Client: The target is the bacterial ribonuclease VapC: MSHLLHVSFLLACGWSSHPKHTAARAWLERQAAFATSPLSEVGFVRVSMTPGYRASFSDSQAALADITSRKQARWLPADLHAAQLPVLANHAHVTDAYLVELARAHGLKLATLDDKLCNMNWAAGIAENPL

The starting minibinder is: SNKYGLDFLEEGNKEFAKKMLKVLEKIRKIAKNSKLKLKDAIDLLEDVVDSAGFIGFEDIEYSSKRFLEKHGVKESDIDEIIKELEKAYDKIYQ

Predicted complex (target, then binder):
């Protein structure tokens, strides 16, 4: 198992309307294992319901279940305390930094399509776009 | 509420709210010759505000472009609106 899936990557896997859908699903199918965690899954459902995707809660749950029910899927508990995060100046970084540090603590990369996240100094060596 | 009835602008910093209203007005000015309604412009900006910190702008850009195309906004205006949405995103994620 080499990757924890970021919210942006889950969205690409979950929705056929996403321009990276085919590539993200093909990558996912090639993995022997991959992880999801409470924050990445909660983020998936929340963002799926925004105006950008306009999914119902139940459709969002079904799309998430399609990913998490796969034999390669692994549950990664959120076993990192927020008090263990490095000092962050921007509240908008906190969830992303948590996922980065959770992945780091478990010897994983964070698979994401978010270029701005990948370019953060606190994400270096962990957050990457695998596509 | 503000003059557009945007709840998210009343819950936050007034300086942030002023910046977001300026973005909204720029979007409306760019698309004034299209059928893009005020509600549609609000939805685009609300998506940025609700999603920054959870997903990258790349996702918002894709969904916003599809939305604008569906509403008949011409390509050059779409590109300008996307630039304004990214400025709003960067203000949040900076």
């Amino acid at each position: 198992m080499s990757h924890l899936l970021h919210v942006s990557f889950l969205l690409a896997c979950g929705w056929s309307s996403h321009p990276k859908h085919t590539a993200a699903r093909a990558w996912l199918e090639r993995q022997a294992a991959f992880a999801t965690s409470p924050l990445s899954e909660v983020g998936f459902v929340r963002v799926s319901m925004t105006p950008g995707y306009r999914a119902s809660f139940s459709d969002s749950q079904a799309a998430l279940a399609d990913i998490t029910s796969r034999k390669q899927a692994r549950w990664l508990p959120a076993d990192l305390h927020a008090a263990q995060l490095p000092v962050l100046a921007n509240h908008a970084h906190v969830t992303d930094a948590y996922l980065v540090e959770l992945a780091r603590a478990h010897g994983l990369k964070l698979a994401t399509l978010d270029d701005k996240l990948c370019n953060m100094n606190w994400a270096a060596g962990i957050a990457e776009n695998p596509l | 509420s503000n003059k557009y009835g945007l709840d998210f602008l009343e819950e936050g910093n007034k300086e942030f709210a002023k910046k977001m209203l300026k973005v909204l007005e720029k979007i409306r000015k760019i698309a004034k010759n299209s059928k893009l309604k005020l509600k549609d412009a609000i939805d685009l900006l609300e998506d940025v505000v609700d999603s920054a910190g959870f997903i990258g702008f790349e996702d918002i850009e894709y969904s916003s472009k599809r939305f604008l195309e569906k509403h008949g906004v011409k390509e050059s205006d779409i590109d300008e609106i996307i630039k304004e949405l990214e400025k709003a995103y960067d203000k949040i994620y900076q």

Consultant: Every structure and every shift in binding discussed here comes from computation, with no measurement to confirm it.

Client: What happens with N to D at position 13, in a binder loop, and S to G at position 63, in helix 3?

Consultant: The variant ranks lower than the starting design, which remains the incumbent. Binder N13 has no stable contact, while S63 rests against target G52. The variant cannot be placed reliably, so neither substitution can be singled out.

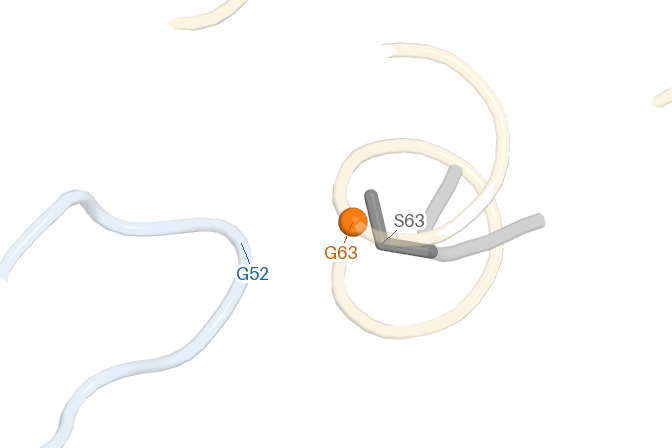
S to G at position 63 beside target G52, with the old side chain gray, the new one orange and target residues blue. Dashes in these pictures mark polar contacts in a single prediction; some don't hold up in repeat predictions, and the text doesn't count them.

Client: And G to R at loop position 53?

Consultant: Computed binding goes down, so the glycine stays. It only grazes target A92, T95 and D96. The arginine's placement is uncertain, but a long side chain may lack room there, or the loop may need glycine's flexibility.

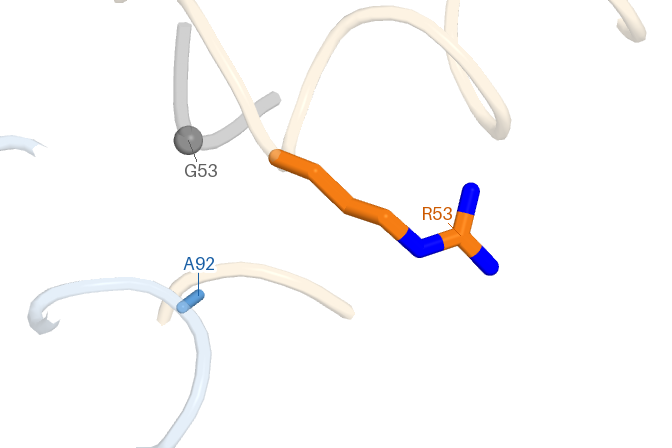
G to R at position 53, with target A92.

Client: What about Q to E at position 94, the binder's last residue?

Consultant: It is disfavored by the calculation and dropped. Binder Q94 hydrogen-bonds to target N90 through its backbone, which glutamate could also do. With no dependable model of the variant, the contacts leave this unexplained.

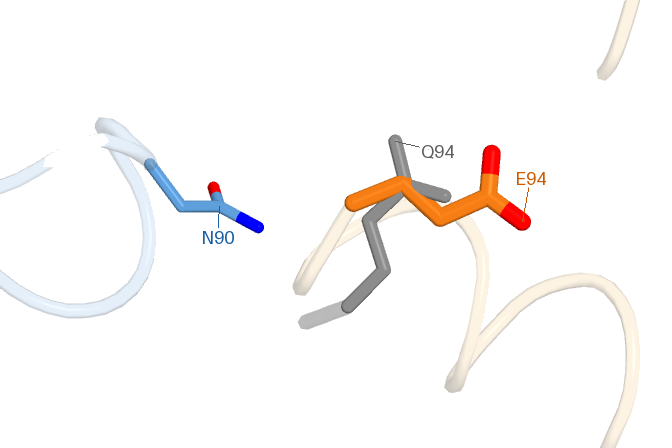
Q to E at position 94, with target N90.

Client: Next is S to I at position 63 with D to P at position 90, in helix 4.

Consultant: The pair is inferior by the score, and the incumbent stands. No clear binding mode emerges. Proline removes binder D90's salt bridge to target K116 and may distort the helix, while isoleucine adds bulk beside target G52. Either could matter.

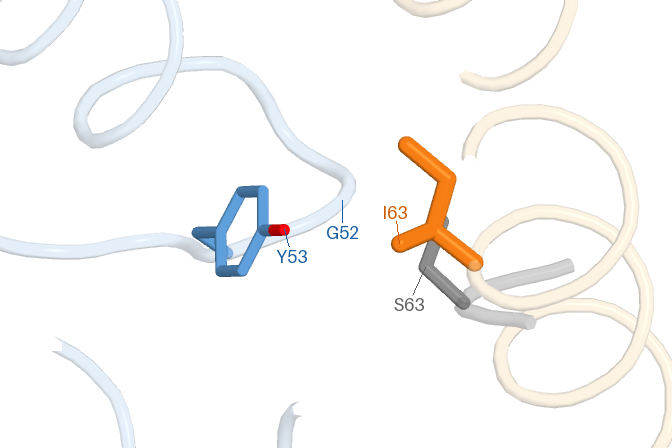
S to I at position 63, with target G52 and Y53.

Client: How about D to S at position 47, in helix 2, with I to Y at position 92, in helix 4?

Consultant: This variant is predicted to bind more tightly and becomes the incumbent. Binder S47 keeps the aspartate's hydrogen bonds to target T50 and the G52 backbone, and also nestles against P51. Binder Y92 keeps the backbone bond to target N90 and adds contact with H91 and A92. The closer fit plausibly outweighs losses elsewhere, including binder E86's salt bridge to target K116, though the credit cannot be divided.

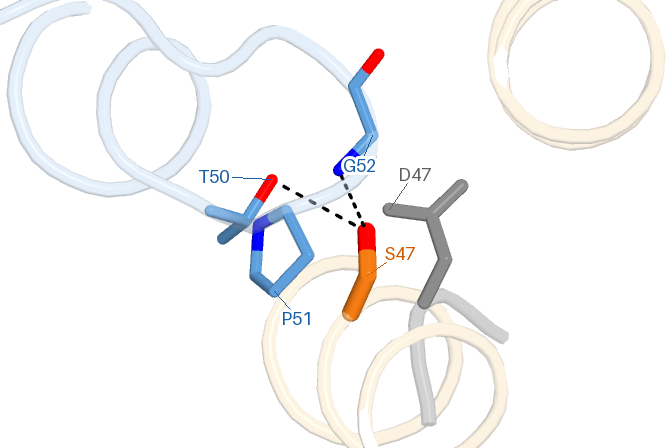
D to S at position 47, with target T50, P51 and G52.

Client: What does R to S at position 66, in helix 3, do?

Consultant: The ranking is essentially unchanged, and the incumbent is retained. Binder R66 merely brushes target S17, G52 and Y53, and serine makes no lasting contact, so the long side chain apparently contributes little.

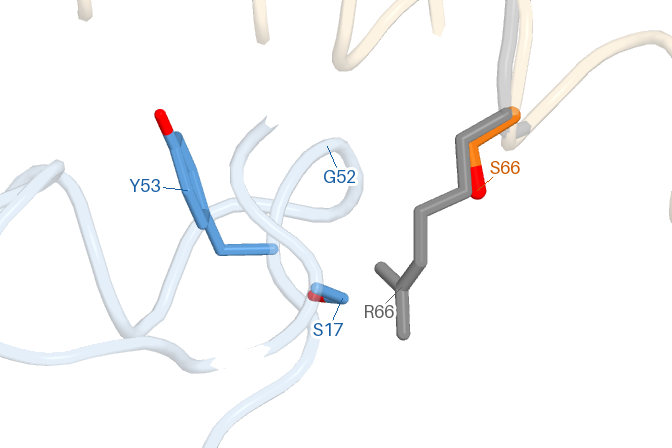
R to S at position 66, with target S17, G52 and Y53.

Client: Now take S to D at position 47, R to K at position 66 and Y to I at position 92.

Consultant: The variant ranks lower and is set aside. Binder D47 holds target T50 but lets go of P51 and G52, I92 loses the tyrosine's contact with target H91 and A92, and K66 finds no steady partner. Since position 66 has just tolerated serine, undoing the other two substitutions is the likelier cause.

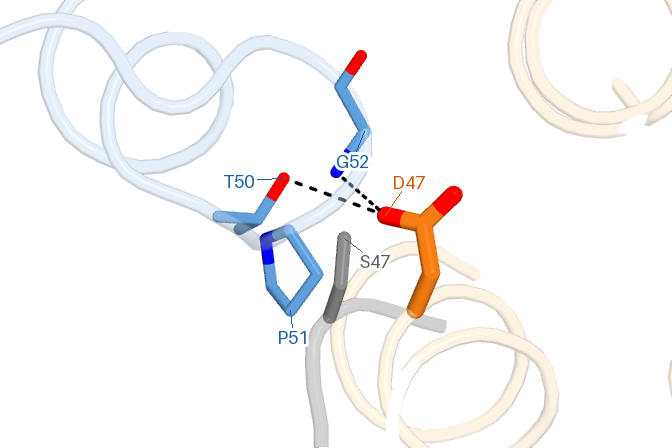
S to D at position 47, with target T50, P51 and G52.

Client: What about three loop substitutions: F to T at position 54, I to E at position 55 and G to K at position 56?

Consultant: Computed binding goes down sharply, and none is kept. In the incumbent, binder F54 lies against target V7, G43, R46, V47 and T95, I55 against V7, S8, L11 and V47, and G56 makes a backbone hydrogen bond to D114. The variant has no trustworthy placement. Putting a charge on I55's largely hydrophobic patch could be costly, but that substitution is not isolated.

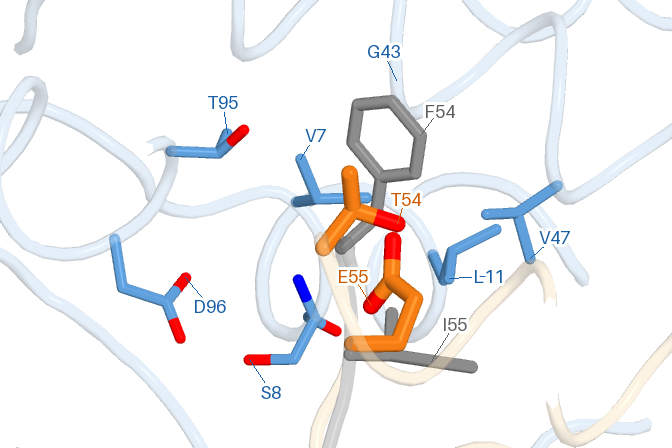
F to T at position 54 and I to E at position 55, laid onto the earlier design's pose, with target V7, S8, L11, G43, V47, T95 and D96.

Client: And G to A at position 56 with Y to N at position 62, in helix 3?

Consultant: The pair is strongly disfavored by the calculation, so the incumbent stays. Binder Y62 hydrogen-bonds to target S17 and spreads across H18, P19 and Y53, a surface asparagine is probably too small to cover. Alanine might also strain the loop near target D114. The complex is too uncertain to separate these effects.

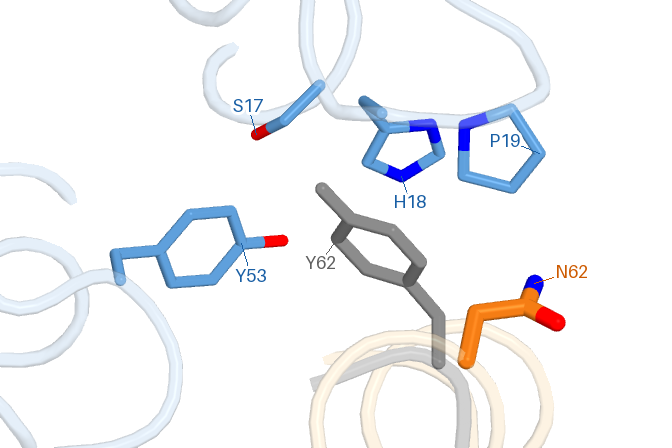
Y to N at position 62, with target S17, H18, P19 and Y53.

Client: Next are D to S at position 50, in helix 2, E to D at position 58, in helix 3, and Y to M at position 92.

Consultant: This variant is predicted to bind far more weakly and is discarded. Serine cannot replace binder D50's salt bridge to target R46, and methionine lacks the ring that meets target H91 and A92. Position 58 stays acidic, having sat near the like charge of target D115. Without a reliable structure, the cause remains open.

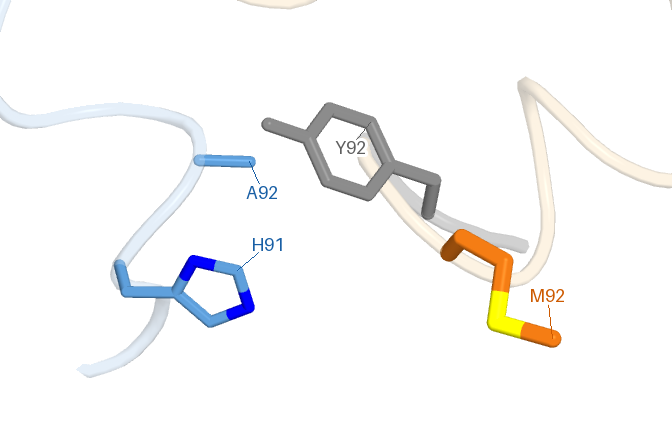
Y to M at position 92, laid onto the earlier design's pose, with target H91 and A92.

Client: How does D to L at position 43, in helix 2, fare?

Consultant: It scores about level with the incumbent and is not adopted. Binder D43 leans on target P51, whereas leucine only skims it. This contact seems to matter little.

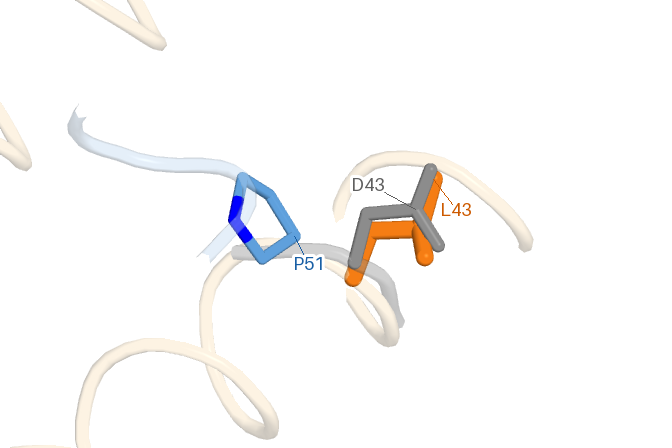
D to L at position 43, with target P51.

Client: What about K to F at position 70, in helix 3, with Q to I at position 94?

Consultant: The variant is inferior by the score and is not carried forward. Phenylalanine removes the like-charge pairing of binder K70 with target R54 but hardly reaches that residue. Binder I94 touches target K116 and gives up the backbone bond to N90, while S51 loses target V47. Those losses may outweigh the charge relief.

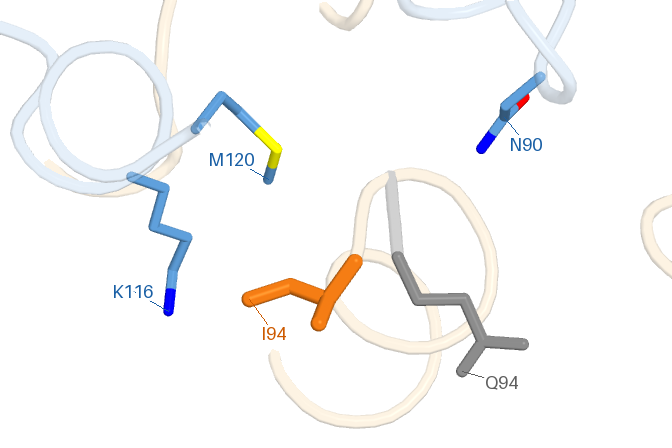
Q to I at position 94, with target N90, K116 and M120.

Client: And Y to A at position 89, in helix 4?

Consultant: It ranks much lower, so the tyrosine stays. Binder Y89 lies along target K116, and the alanine variant has no convincing placement. The ring probably cradles the lysine's hydrocarbon stem, and may also support the binder's own fold.

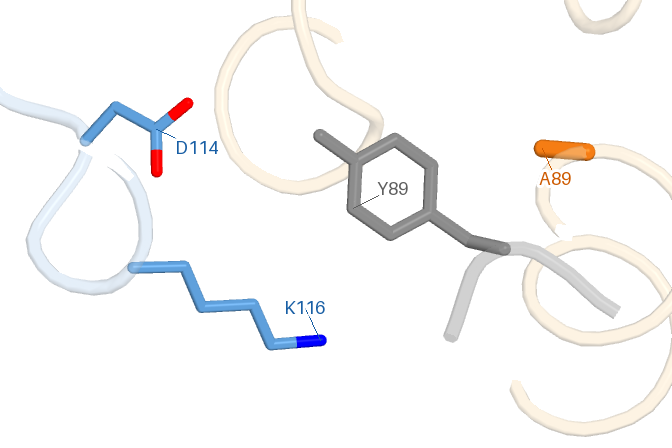
Y to A at position 89, with target D114 and K116.

Client: What does F to E at position 54 do alone?

Consultant: Computed binding goes up, making this the incumbent. Binder E54 trades the phenylalanine's broad contact, including target V7, V47 and T95, for a salt bridge to target R46. Binder D50 shifts from its own salt bridge with that arginine to a backbone hydrogen bond. The site appears to suit a well-placed negative charge better than the ring.

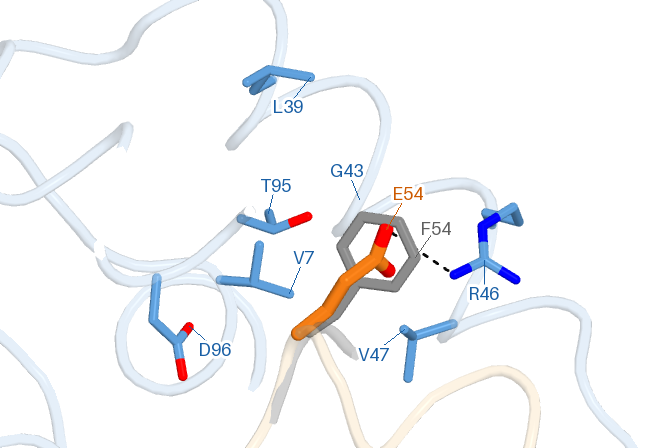
F to E at position 54, with target V7, L39, G43, R46, V47, T95 and D96.

Client: Now combine N to D at position 13 with R to S at position 66.

Consultant: The pair is favored by the calculation and takes over as incumbent. Where the asparagine had no stable partner, binder D13 touches and hydrogen-bonds to target H91. Binder S66 gives up the arginine's bond to the target Y53 backbone. Since S66 alone was neutral earlier, D13 is the likelier contributor, although it also appeared in a lower-ranked pair on the starting design.

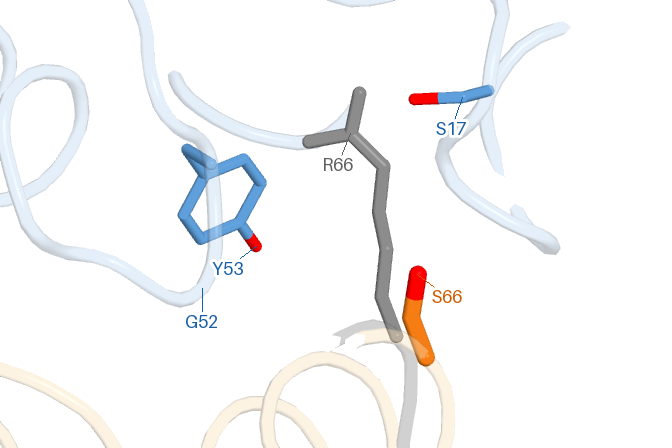
R to S at position 66, with target S17, G52 and Y53.

Client: What about D to S at position 59, S to G at position 63 and K to Y at position 70, all in helix 3?

Consultant: The variant is superior by the score, and all three are kept. Binder S59 replaces the aspartate's hydrogen bonds to target H18 and Y53 with a backbone bond to Y53, and G63 has only faint contact with target G52 and Y53. Binder Y70 lies against target R54 without lysine's repulsion. Meanwhile binder E58 leaves target D114 and D115 for H18 and L113, and F57 reaches target K116. Smaller side chains may let the helix resettle, but no substitution earns the credit alone.

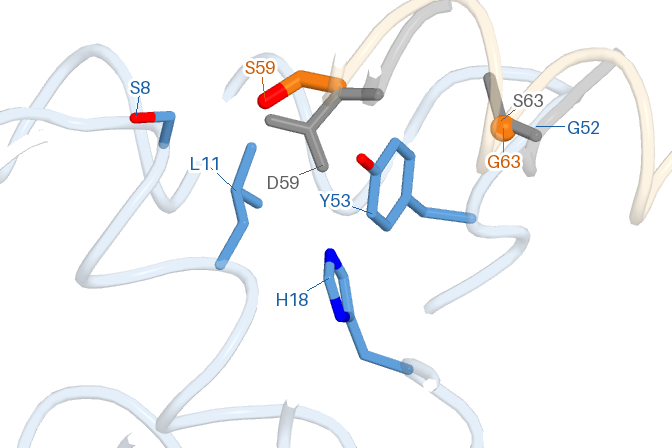
D to S at position 59 and S to G at position 63, with target S8, L11, H18, G52 and Y53.

Client: Which design comes out best overall?

Consultant: That last variant, which ranks far above the start and has a confidently predicted interface. It carries D13, S47, E54, S59, G63, S66, Y70 and Y92: SNKYGLDFLEEGDKEFAKKMLKVLEKIRKIAKNSKLKLKDAIDLLESVVDSAGEIGFESIEYGSKSFLEYHGVKESDIDEIIKELEKAYDKYYQ

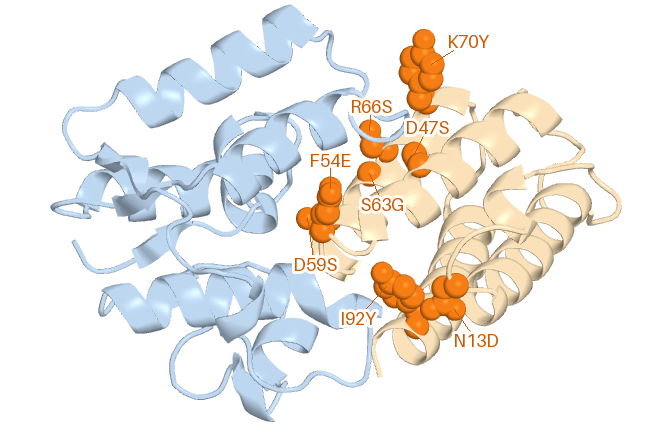
The whole final complex, with the target pale blue, the binder pale orange and side chains that differ from the start as orange spheres.

Client: So what does this target want from a binder?

Consultant: The predictions favor acidic side chains facing its basic ones: binder D50 and E54 at target R46, and E86 and D90 at target K116. They also favor aromatic rings, with binder Y89 along target K116, Y62 over S17 to P19, Y92 beside H91 and A92, and Y70 against R54. Binder Y93, never varied, bonds to target H93 and D96, while hydrophobic I55 covers target V7 and V47. Small residues at binder positions 47, 59 and 63 seem to suit target T50 to Y53, and D13 suits target H91, though these gains all come in combinations. Binder positions 43 and 66 look tolerant.

The calculations argue against arginine at binder position 53, alanine at 89 and glutamate at 94. With less certainty, they discourage charging position 55, replacing G56, shrinking Y62 or putting proline at 90.